Interviewer: What is the target, and what binder do we start from?

Designer: The target is a J domain-containing protein, possibly just one domain of it, and the binder is a nanobody. Every structure here is computed, and every verdict on binding comes from a prediction, not a measurement.

Interviewer: Here are the sequences, each numbered consecutively, without antibody numbering.

Target: MNDYFKDEISKYIFYLVELKGKLQLDFLGVNITHYSNKKVAERWYKEIVKLIHPDKCNHPKATEAMQALEKLYSGMK

Starting nanobody: QVQLVESGGGSVQAGGSLRLSCAASGYTSSIFSMAWFRQAPGKGDERVAVIISSTNEINYADSVKGRFTISQDNAKNTVYLQMNSLKPEDTALYYCASQGEGPYPPGTMNWGQGTQVTVSS

Where is the site?

Designer: It is a mostly helical patch around the target's Lys22, Leu25 and Asn31 to Ser36. Target Ile32 meets the binder's Ser33, Ala35, Val50, Gln99 and Met109. Target Tyr35 lies against binder Phe37, Arg47 and Val50, while binder Trp111 covers Lys22 and Leu25.

Interviewer: The first trial changes the binder's asparagine 59 to tyrosine and alanine 97 to leucine. What happens?

Designer: Computed binding goes down, so the start remains the incumbent. Asn59 in CDR2 grazed target Tyr35 and Ser36, and Ala97 in CDR3 grazed Ile32. Afterwards the binder cannot be placed reliably. Larger side chains may crowd the interface, but either change could be responsible.

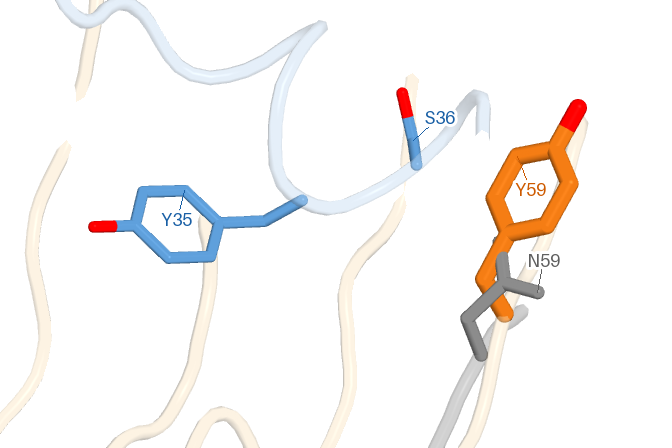
Asparagine 59 to tyrosine near Tyr35 and Ser36, with the old side chain gray, the new one orange and target residues blue. Throughout, dashed lines are the polar contacts of just the one model drawn; the discussion ignores those that don't recur across predictions.

Interviewer: What about methionine 109 to aspartate?

Designer: The calculation disfavors it. This CDR3 methionine rested against target Asn31 and Ile32, and with aspartate no dependable arrangement emerges. A short, charged group is probably a poor substitute for a flexible, greasy one beside isoleucine.

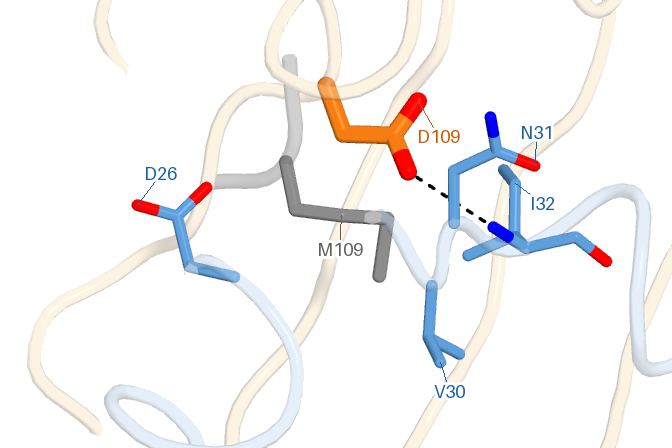
Methionine 109 to aspartate, with target Asp26, Val30, Asn31 and Ile32.

Interviewer: And phenylalanine 32 to tyrosine, in CDR1?

Designer: Predicted binding is improved, making this the incumbent. Phenylalanine had no lasting contact, whereas tyrosine brushes target Thr33. The binder also shifts, and its Gln99 gains hydrogen bonds to Thr33's backbone and side chain. The added hydroxyl may therefore help indirectly, through that repositioning.

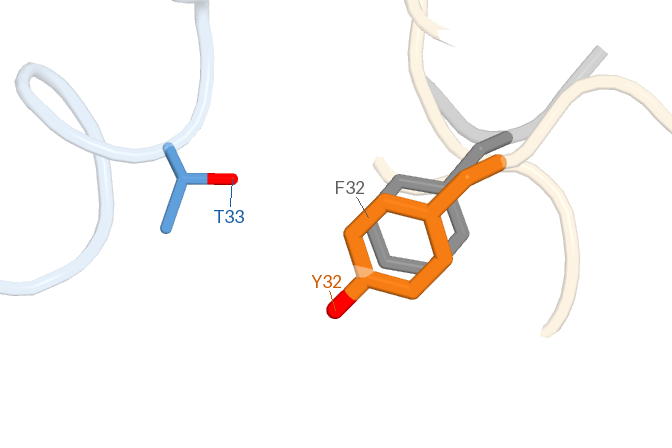
Phenylalanine 32 to tyrosine, with target Thr33.

Interviewer: How does glycine 107 to valine fare?

Designer: Computed binding goes up, and the valine is carried forward. Glycine in this CDR3 position offered the target no side chain, while valine sits against its Asn31. The added surface plausibly fills a gap.

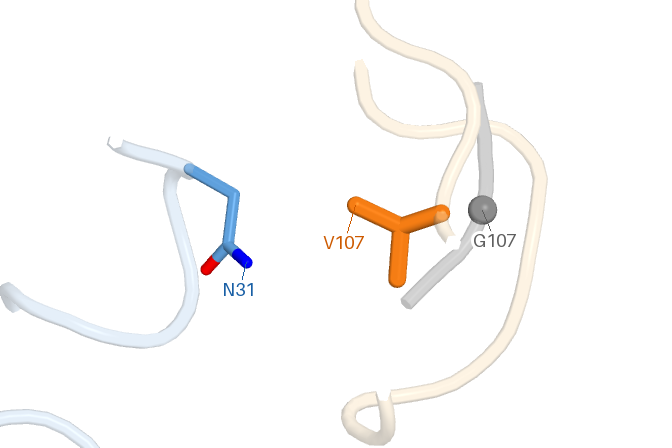
Glycine 107 to valine, with target Asn31.

Interviewer: What does proline 105 to isoleucine do?

Designer: It is predicted to impair binding. Neither residue engages the target consistently, so contacts offer no explanation. Proline's ring restricts the backbone and may help hold CDR3 in shape.

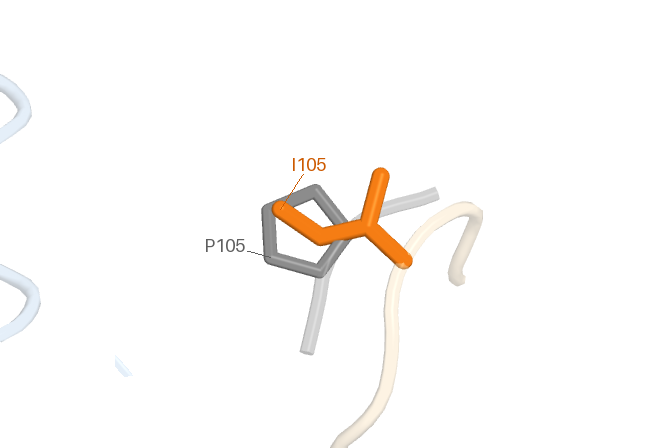
Proline 105 to isoleucine, with no target residue close enough to draw.

Interviewer: Suppose glutamate 101 to arginine accompanies proline 105 to isoleucine?

Designer: Predicted binding is reduced relative to the incumbent. Both CDR3 positions lack stable target contacts before and after. Losing the proline could account for it, and reversing the charge at 101 brings no rescue.

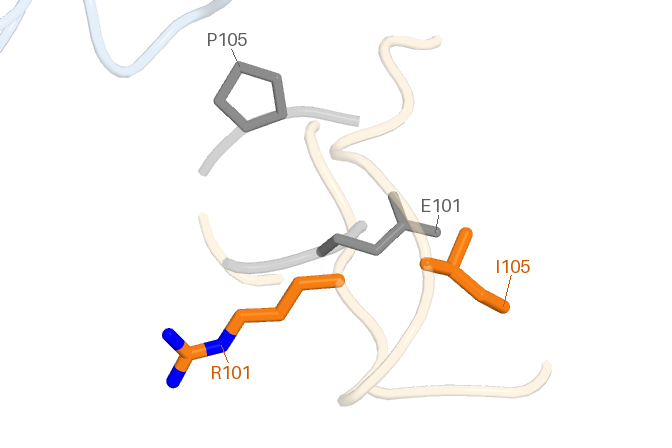
Glutamate 101 to arginine and proline 105 to isoleucine, with the old binder laid onto the new pose and no target residue within drawing range.

Interviewer: And the neighboring proline 106 to tyrosine?

Designer: Predicted binding is essentially unchanged, so the incumbent stays. Neither residue at 106 holds on to the target. Binder Tyr104 newly leans against target His34 and hydrogen-bonds to it, without a net gain.

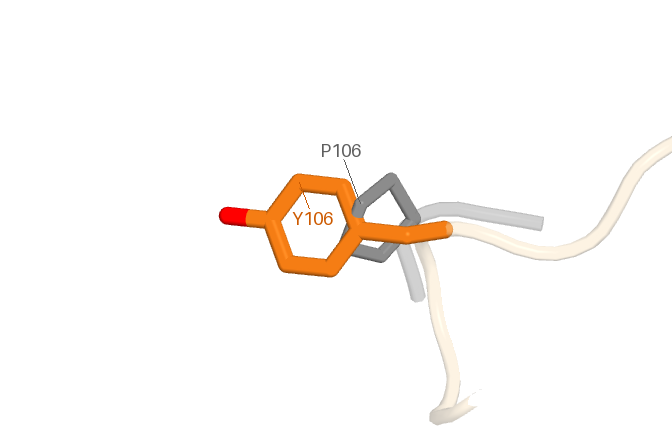
Proline 106 to tyrosine, with no target residue near enough to show.

Interviewer: What comes of glutamine 99 to histidine?

Designer: Computed binding goes down sharply. This CDR3 glutamine lay against target Ile32 and hydrogen-bonded to the backbone of Ile32 and Thr33, as well as Thr33's side chain. With histidine, the binder's placement becomes uncertain. A rigid ring probably cannot reproduce the reach and geometry of glutamine's amide.

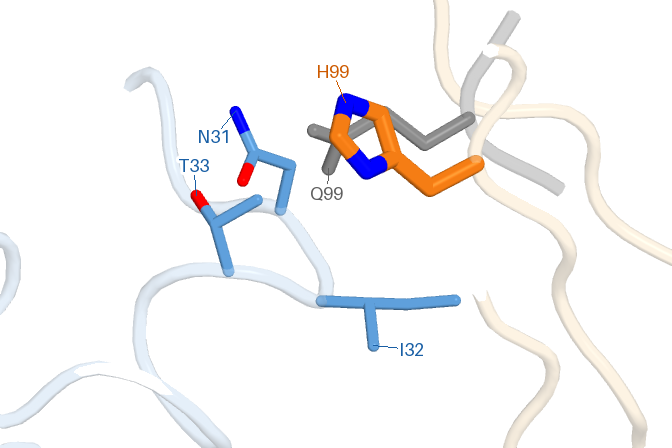
Glutamine 99 to histidine, with target Asn31, Ile32 and Thr33.

Interviewer: Take tyrosine 104 to aspartate together with proline 105 to isoleucine.

Designer: The pair is disfavored by the calculation. Neither position has a persistent target contact in either version. Since isoleucine at 105 is already unfavorable alone, the aspartate's role is unclear.

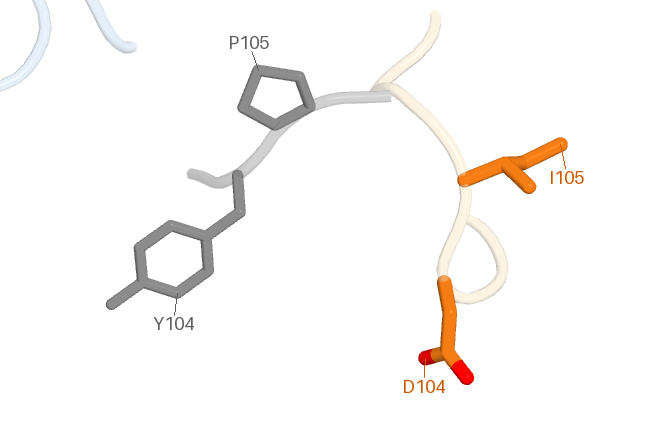
Tyrosine 104 to aspartate and proline 105 to isoleucine, with the old binder overlaid on the new pose and no target residue in drawing range.

Interviewer: What about isoleucine 52 to valine with valine 107 to alanine?

Designer: Predicted binding is reduced. Position 52 in CDR2 skims target Ser36 either way, but alanine at 107 only just reaches Asn31, where valine fitted closely. That agrees with valine's earlier advantage over glycine, although the change at 52 may contribute.

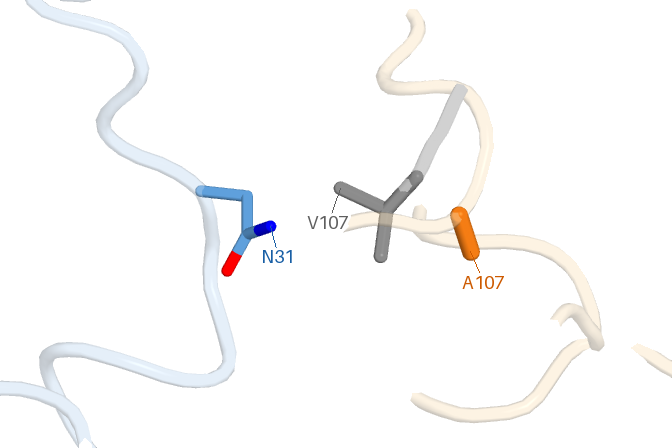
Valine 107 to alanine, with target Asn31.

Interviewer: And isoleucine 58 to threonine with proline 106 to tyrosine?

Designer: This pair is favored by the calculation, and both changes enter the incumbent. Neither position makes a sustained target contact before or after, but binder Trp111 now lies against target Asp26. Tyr106 alone made little difference, suggesting that the more polar Thr58 in CDR2 matters, by itself or in combination. The contacts do not reveal how.

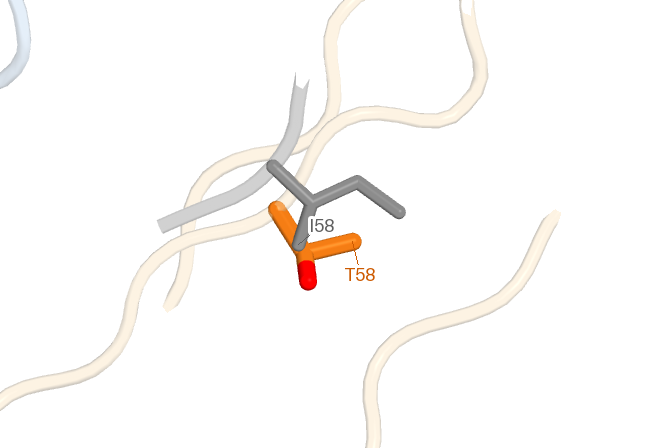
Isoleucine 58 to threonine, with no target residue close enough to draw.

Interviewer: What happens with serine 33 to glycine, in CDR1?

Designer: Computed binding stays about level, and serine is kept. Both residues graze target Ile32. Binder Tyr32 gains contact with Ile32 and a hydrogen bond to Ser36, while Val50 trades Ile32 for Tyr35. Meanwhile, Gln99 loses its bond to Thr33's backbone and Val107 leaves Asn31. These gains and losses seem to cancel.

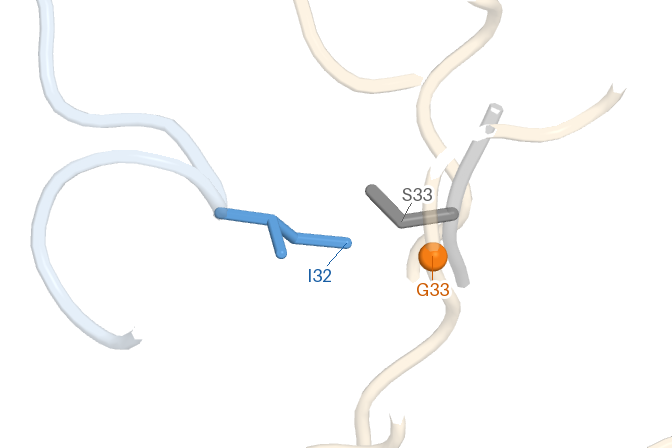
Serine 33 to glycine, with target Ile32.

Interviewer: And glutamate 101 to arginine on its own?

Designer: Predicted binding is about the same, leaving the incumbent in place. Neither charge finds a regular partner on the target. That supports the reading that losing Pro105 drove the earlier paired result.

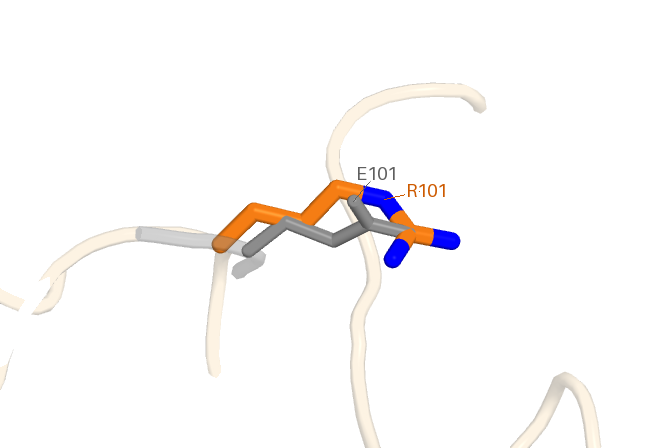
Glutamate 101 to arginine, with no target residue near enough to show.

Interviewer: How about threonine 55 to serine and asparagine 56 to glycine?

Designer: Computed binding hardly moves, and neither is adopted. These CDR2 positions form no lasting target contacts before or after, so trimming them presumably costs little.

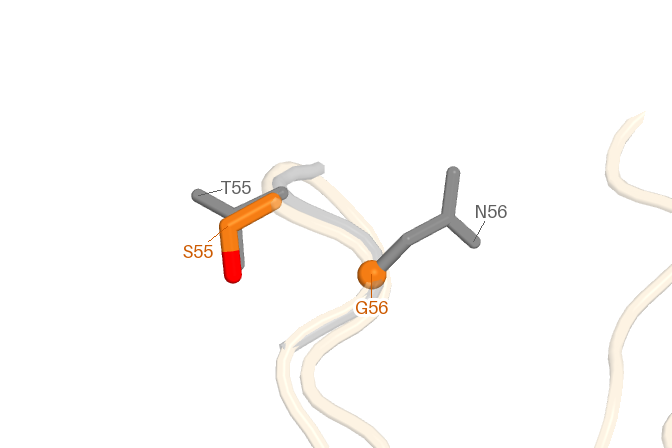
Threonine 55 to serine and asparagine 56 to glycine, with no target residue within drawing range.

Interviewer: What does glycine 100 to arginine do?

Designer: It is predicted to impair binding. Neither residue settles against the target. Although binder Ile52 moves closer to target Ser36, Gln99 loses its bond to Thr33's backbone and Val107 its contact with Asn31. Glycine may allow a CDR3 shape that positions both.

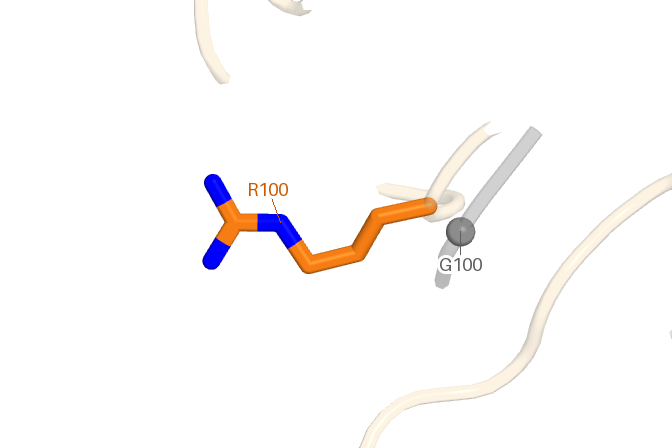
Glycine 100 to arginine, with no target residue close enough to draw.

Interviewer: And serine 33 to proline?

Designer: Predicted binding is greatly reduced. Proline presses on target Ile32, which serine only brushed, and binder Ile52 closes on Ser36. However, Gln99 loses its close fit against Ile32, and framework Asp45 parts from target Leu25. Since glycine is tolerated here, proline's ring may displace Gln99 or strain CDR1.

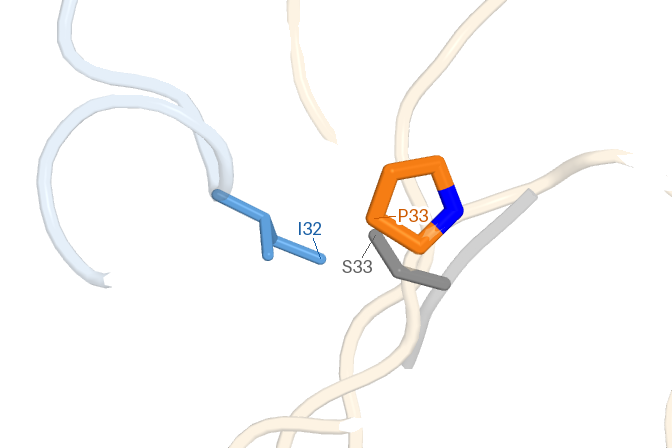
Serine 33 to proline, with target Ile32.

Interviewer: Which design comes out best overall?

Designer: The one combining phenylalanine 32 to tyrosine, isoleucine 58 to threonine, proline 106 to tyrosine and glycine 107 to valine. Its predicted binding is far better than the start's, with moderate confidence in the modelled interface.

Final nanobody: QVQLVESGGGSVQAGGSLRLSCAASGYTSSIYSMAWFRQAPGKGDERVAVIISSTNETNYADSVKGRFTISQDNAKNTVYLQMNSLKPEDTALYYCASQGEGPYPYVTMNWGQGTQVTVSS

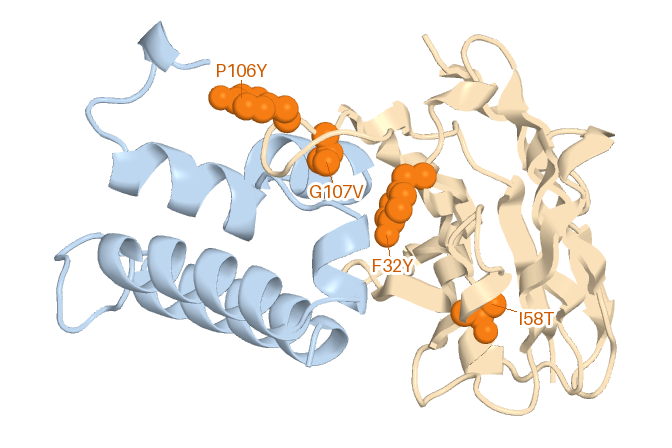
The whole final complex, with the target pale blue, the binder pale orange and side chains that differ from the start as orange spheres.

Interviewer: So what does this target want from a binder?

Designer: The predictions favor a close fit around target Asn31, Ile32 and Thr33. That means glutamine at binder position 99 for hydrogen bonds, nonpolar Met109 against Asn31 and Ile32, and a valine-sized side chain at 107. Tyrosine at 32 is preferred, as is Thr58 paired with Tyr106, apparently for indirect reasons.

The framework supplies much of the remaining modelled interface, though no trial varies it. Binder Phe37 and Arg47 flank target Tyr35, Asp45 meets Gly21 and Leu25, and Trp111 spans Lys22, Leu25 and Asp26.

The calculations favor keeping Gly100 and Pro105, probably for loop shape, and a small residue at 33. They argue against histidine at 99, aspartate at 109, proline at 33, and enlarging 59 and 97 together.